Side-chain replacements in a minibinder against dUTP diphosphatase

The starting design is a 63-residue minibinder that rests mainly its second helix against a largely helical patch of its target, dUTP diphosphatase.

Target sequence: MIKRPENFEDILKLQKHLDESIHSSRKRTLGDIKKSMIAECIEFDEETPQSHKTWKTKPYNKEKELEELTDIWFFVAQMINYCNDNENLSILQIKNLNKYFSNDFSEYIEPNTLNILNIIFYLKGERTDYDYFKFLIMDLMVLTNQYGYRTYDILNCYWEKWQKNMKRIGKEWN

Starting design: NDDDKEEKKKKMIKGFKELAKINMKILKAELNAEDDDDEEALKELEKLYDEEFEKVKEIYSYA

Along that helix, binder Leu45, Tyr49, Phe53, Val56 and Tyr60 cover a surface that includes target Leu92, Tyr100, Phe105, Tyr130 and Met138. Binder Asp50 and Glu52 form salt bridges with target Lys99 and Lys134, respectively. All structures and outcomes here are computed predictions, not laboratory measurements. Each step alters the current lead, meaning the best design so far, and is compared with it.

1. Q: Does E30Q give better affinity than the current lead has? A: No, predicted affinity is about equal, and the starting design stays. Binder Glu30, in the first helix, only grazes target Gln93, so its charge probably matters little. The variant has no reliable placement on the target.

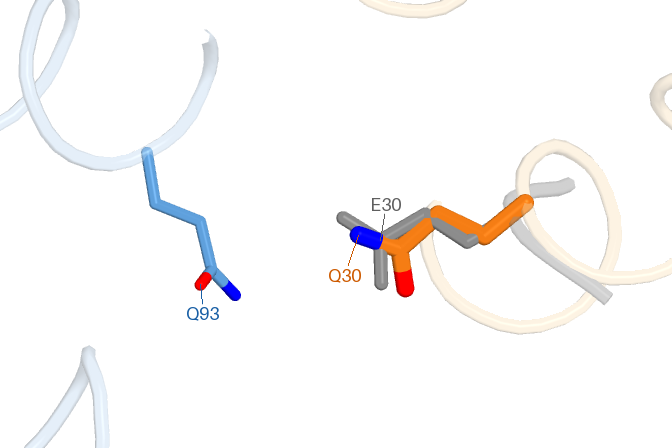
E30Q beside target Gln93, with the old side chain gray, the new one orange and the target blue. Each close-up shows one of several predicted models, with close polar atoms joined by dashes; the text goes by what most predictions agree on, which may be fewer bonds.

2. Q: Is E52G+F53W better, worse or a tie? A: A predicted tie, so neither replacement is kept. Binder Glu52 hydrogen-bonds to target Tyr100 and Tyr130, while binder Phe53 lies against target Lys99, Tyr100 and Phe105. Glycine removes a side chain and tryptophan enlarges one, but the uncertain pose leaves any compensation unknown.

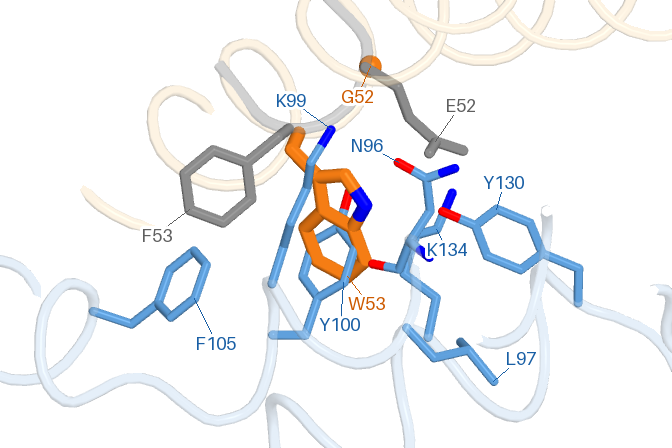
E52G+F53W laid onto the earlier pose, near target Tyr100, Phe105, Tyr130 and Lys134.

3. Q: True or false: with A63R, the binder no longer binds as well as the current lead. A: False; it is predicted to bind about as well. The binder's terminal alanine skims target Tyr108 and Ile109, whereas arginine forms a salt bridge with target Asp139. A pairing at a mobile chain end may be worth little. The lead stands.

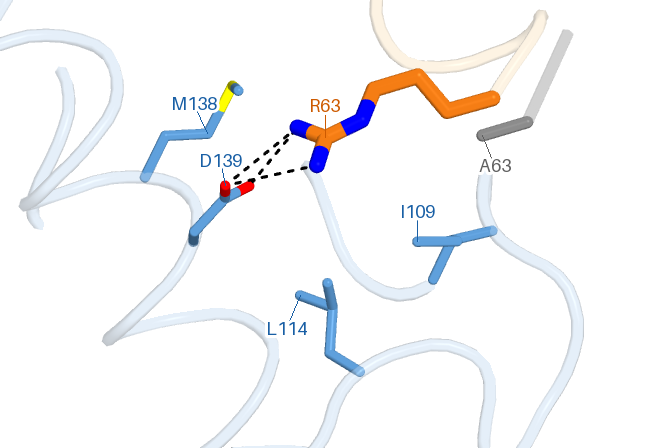
A63R near target Ile109, Met138 and Asp139.

4. Q: Does the S61P variant retain less affinity than the current lead? A: No, it is expected to retain about the same, and is not adopted. Near the end of the binder's second helix, proline touches target Tyr108 as serine does. Proline disrupts helices, but perhaps costs little so close to the terminus.

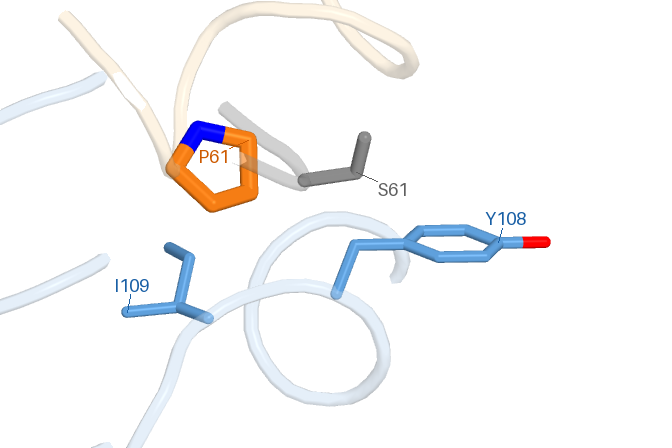
S61P beside target Tyr108 and Ile109.

5. Q: Consider F53Y+A63L. Does it raise, lower or preserve binding? A: It preserves predicted binding, leaving the lead unchanged. Tyrosine keeps an aromatic ring where binder Phe53 meets target Tyr100 and Phe105, which may explain the tolerance. Leucine enlarges the binder's lightly engaged last residue. Their new contacts are uncertain.

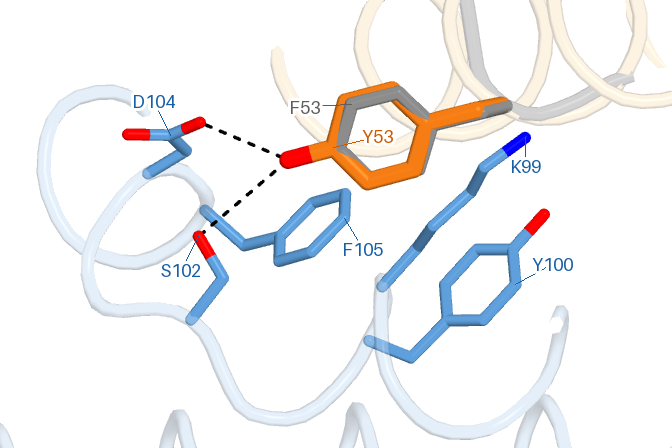
F53Y near target Lys99, Tyr100 and Phe105.

6. Q: Does E30A+L42A+Y49F reduce affinity? A: Yes, modelled affinity decreases, and the set is dropped. Binder Tyr49 lies against target Leu92, Asn96 and Tyr130, whereas binder Glu30 and Leu42 make only glancing contact. Losing the tyrosine hydroxyl may matter, but simultaneous replacements and an unreliable pose prevent assigning blame.

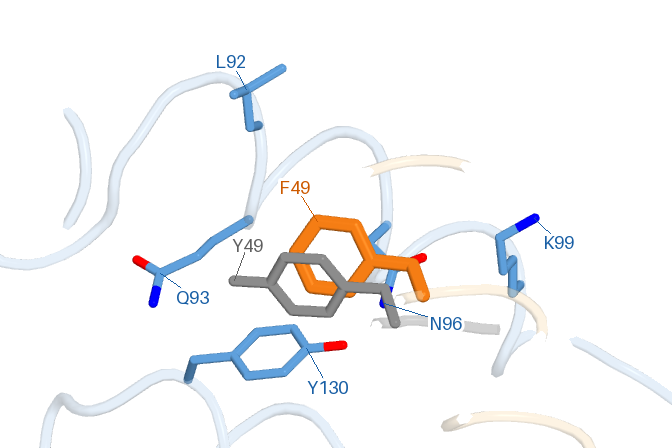
Y49F near target Leu92, Asn96 and Tyr130.

7. Q: Does Y60K give better affinity than the current lead has? A: No, computed affinity is about equal, so tyrosine stays. Binder Tyr60 contacts target Phe105, Ile109 and Met138 and hydrogen-bonds to Asp139. Lysine might compensate by pairing with that aspartate, though no dependable pose confirms this.

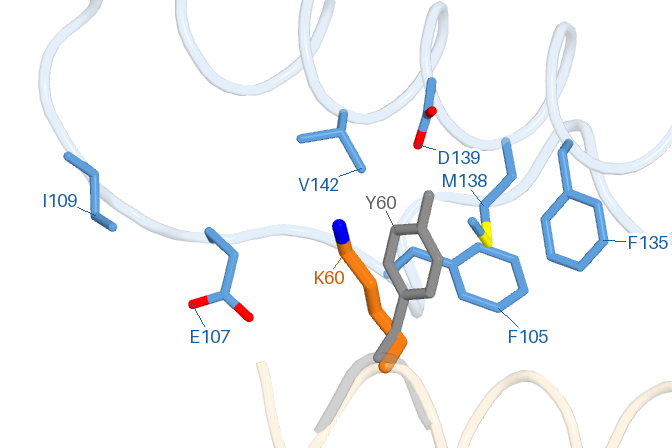
Y60K near target Phe105, Met138 and Asp139.

8. Q: Is Y49D+A63S better, worse or a tie? A: Worse in the prediction, and it is discarded. Aspartate puts a short, charged group where the binder's ring meets target Leu92 and Tyr130. That seems costlier than serine at the lightly engaged terminus, but the effects are not separated and the pose is unresolved.

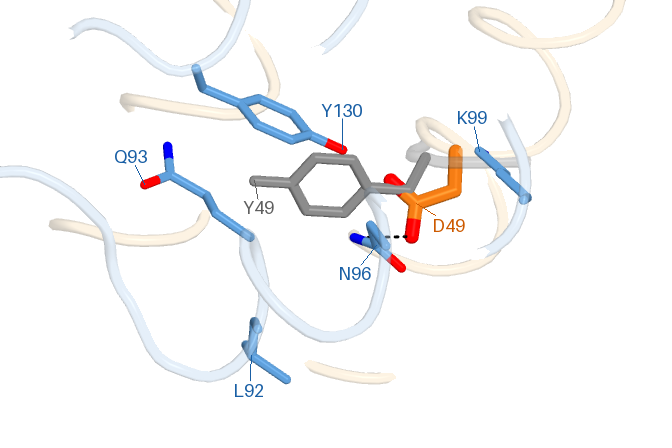
Y49D near target Leu92, Asn96 and Tyr130.

9. Q: True or false: with L19Y+Y49L+Y60K, the binder no longer binds as well as the current lead. A: True, it is predicted to bind less well, and the lead holds. Y60K alone ties, so suspicion falls on losing the binder's Tyr49 ring or enlarging its Leu19, which brushes target Lys134 and Phe135. The new contacts are uncertain.

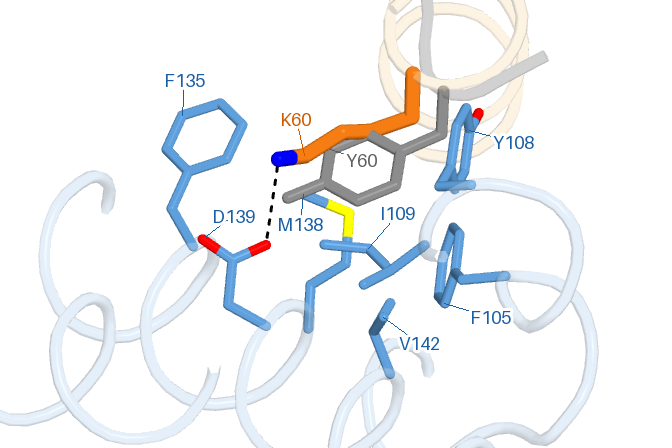
Y60K, from this combination, near target Phe105, Met138 and Asp139.

10. Q: Does the A29V variant retain less affinity than the current lead? A: No, its predicted affinity is about the same. Neither alanine nor valine at this position in the binder's first helix touches the target consistently, which fits the tie. Alanine stays.

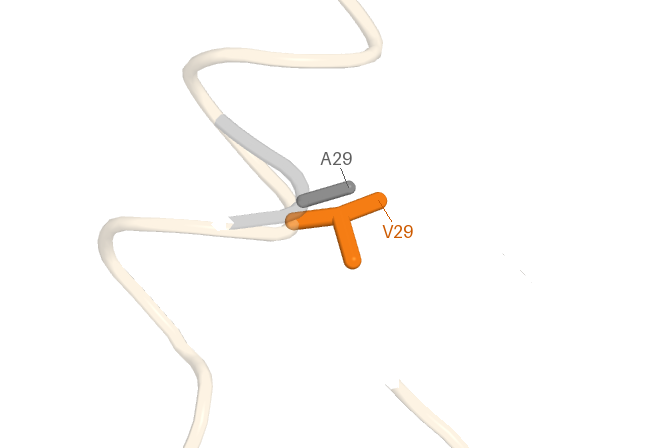
A29V, with no target residue close enough to draw.

11. Q: Consider E30D+E52K. Does it raise, lower or preserve binding? A: It lowers predicted binding and is set aside. Binder Glu52 pairs with target Lys134, although it also lies near target Asp131. Since the glycine variant in step 2 ties, repulsion from Lys134 is a likelier cause than the lost salt bridge alone. The pose is uncertain, and shortening binder Glu30 may contribute.

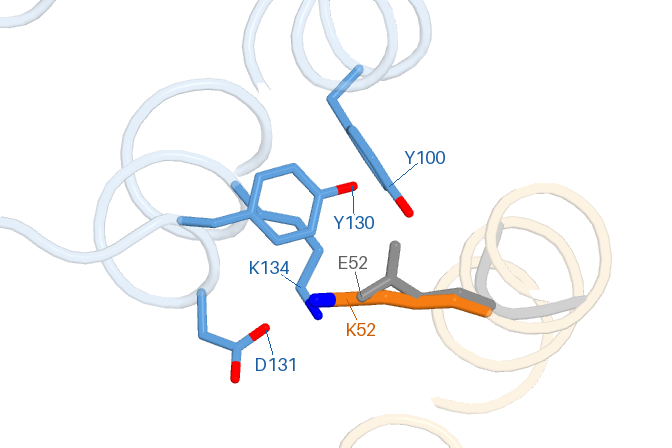
E52K laid onto the earlier pose, near target Tyr130, Asp131 and Lys134.

12. Q: Does F16L+F53M+K57Q reduce affinity? A: Yes, computed affinity falls, so none is kept. Binder Phe53 and Lys57 both lean on target Phe105, and binder Phe16 grazes target Phe135. Variants with tryptophan or tyrosine at position 53 tie, suggesting that a ring helps there, but methionine is neither tested alone nor reliably placed.

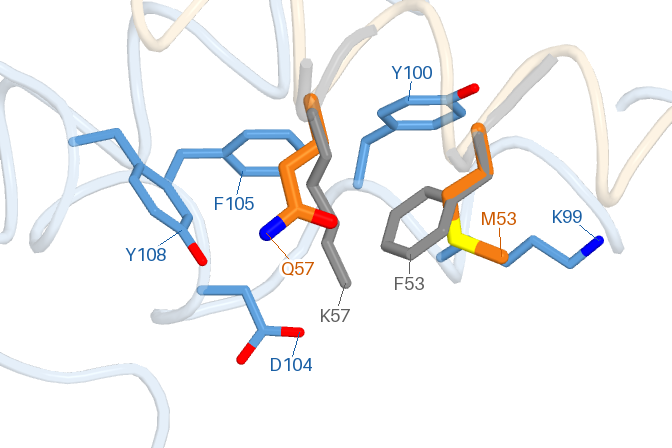
F53M+K57Q laid onto the earlier pose, near target Tyr100, Asp104 and Phe105.

13. Q: Does V56S give better affinity than the current lead has? A: Yes, far better predicted affinity, making this the current lead. Binder Val56 sits against target Tyr100, Phe105 and Met138. Serine keeps the Met138 contact and hydrogen-bonds to target Lys134, while the backbone of binder Phe53 gains a hydrogen bond to target Tyr100. A small polar side chain probably lets the helix settle against these polar groups.

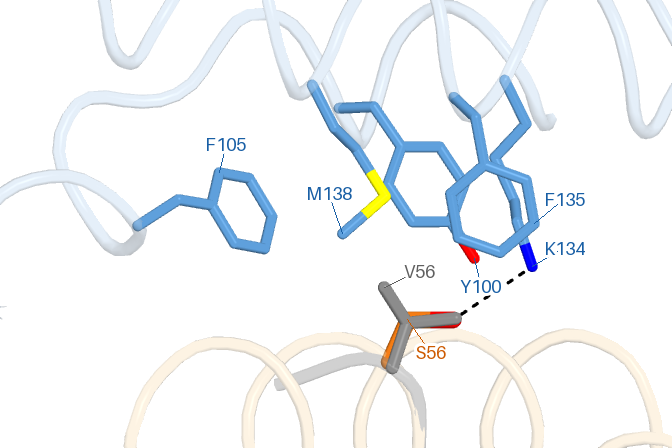
V56S near target Tyr100, Phe105, Lys134 and Met138.

14. Q: Is K21I better, worse or a tie? A: A computed tie, and it is not carried forward. Neither side chain at this first-helix position steadily contacts the target. Elsewhere, binder Lys57 loses contact with target Asp104, apparently at little cost.

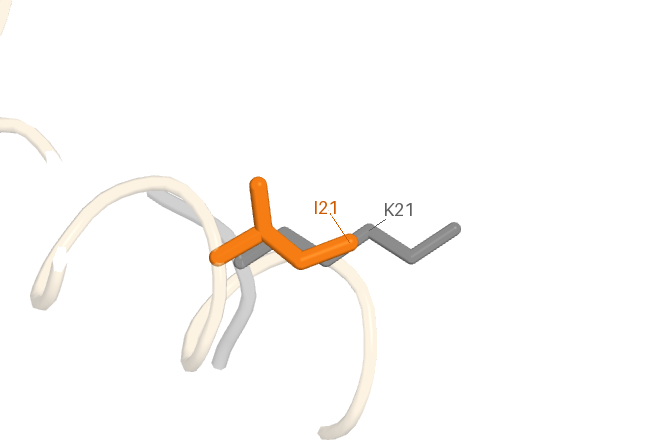
K21I, with no target residue near enough to show.

15. Q: True or false: with S61D, the binder no longer binds as well as the current lead. A: True, it is expected to bind less well, so serine stays. Binder Ser61 rests on target Tyr108; aspartate loses that contact, and binder Phe53 parts from target Phe105. Since proline keeps the Tyr108 contact and ties in step 4, negative charge may be unwelcome beside this ring.

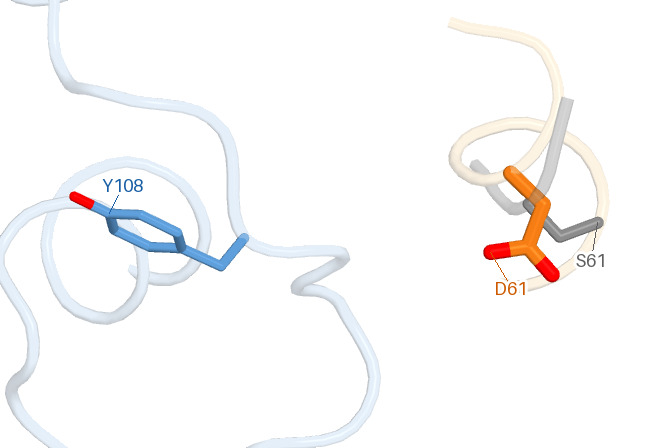
S61D beside target Tyr108.

16. Q: Does E7I+N23K+A63L retain less affinity than the current lead? A: No, it is predicted to hold more, and becomes the current lead. Binder Asn23 hydrogen-bonds to target Asp131, whereas lysine lies against it and forms a salt bridge. Binder position 63 still touches target Ile109, position 7 has no steady contact, and Phe53 loses touch with target Phe105. The charge pairing plausibly helps, but no variant isolates it.

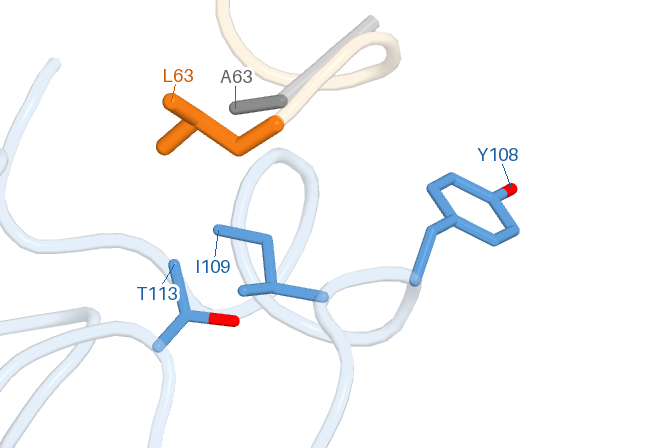
A63L near target Tyr108, Ile109 and Thr113.

17. Q: Consider Y49M. Does it raise, lower or preserve binding? A: It lowers modelled binding, so binder Tyr49 remains. Methionine still reaches target Leu92 and Asn96 but loses Tyr130. This lone replacement suggests that a flexible nonpolar chain cannot match tyrosine's reach and shape here.

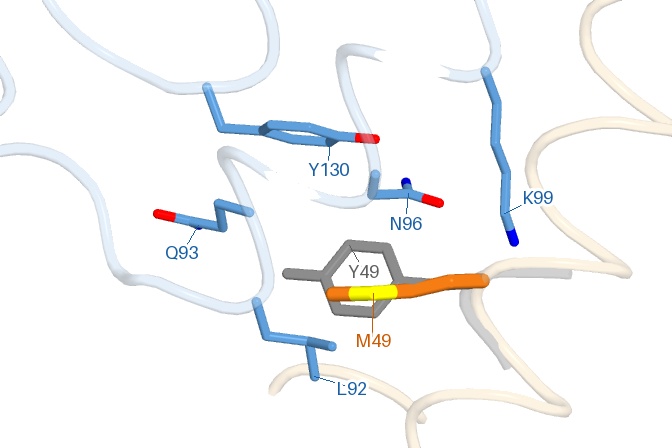
Y49M near target Leu92, Asn96 and Tyr130.

18. Q: Does A20D+E34K reduce affinity? A: No, predicted affinity increases, and both replacements are kept. Neither position in the binder's first helix steadily touches the target, before or after. Binder Phe53 regains contact with target Phe105, so the effect may be indirect; the replaced residues' own contacts do not explain it.

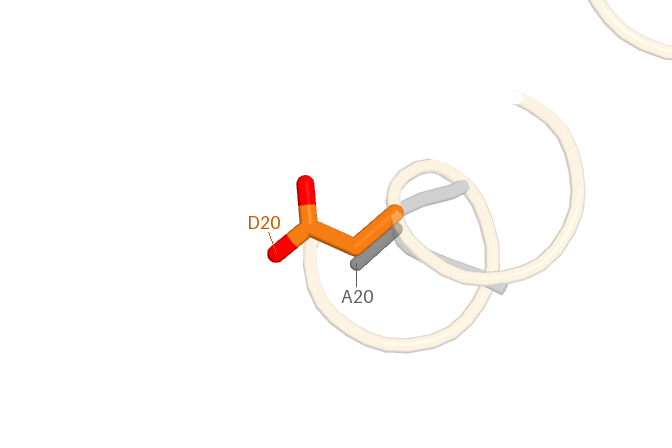
A20D, with no target residue within drawing range.

The best design overall carries E7I+A20D+N23K+E34K+V56S+A63L. It is predicted to bind far better than the start, through a confidently modelled interface.

Final design: NDDDKEIKKKKMIKGFKELDKIKMKILKAELNAKDDDDEEALKELEKLYDEEFEKSKEIYSYL

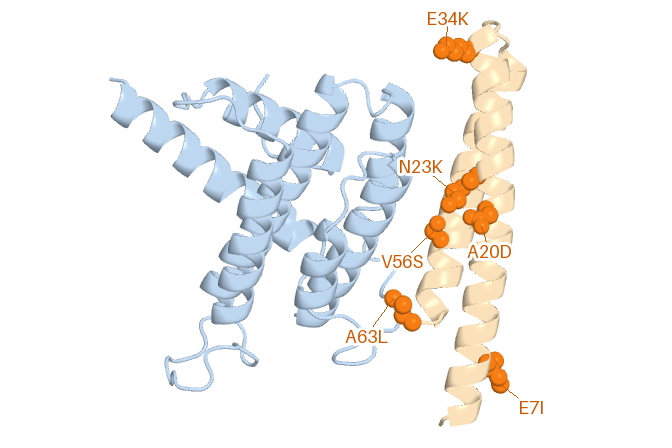
The final complex, with the target pale blue, the binder pale orange and side chains that differ from the start as orange spheres.

Against this target, the predictions favor a helix that combines aromatic contacts with well-placed polar groups. The clearest preferences are tyrosine at binder position 49, spanning target Leu92, Asn96 and Tyr130, and a small hydrogen-bonding serine at 56, facing target Lys134. Less direct evidence supports a ring at binder position 53 against target Tyr100 and Phe105, and lysine at 23 opposite target Asp131.

In the final model, acidic binder residues 50 and 52 pair with target Lys99 and Lys134. Binder Tyr60 meets target Phe135, Met138, Asp139 and Val142, though lysine is tolerated there in the starting design. The predictions argue against replacing binder Tyr49, placing aspartate at 61 and, more tentatively, putting a positive charge at 52.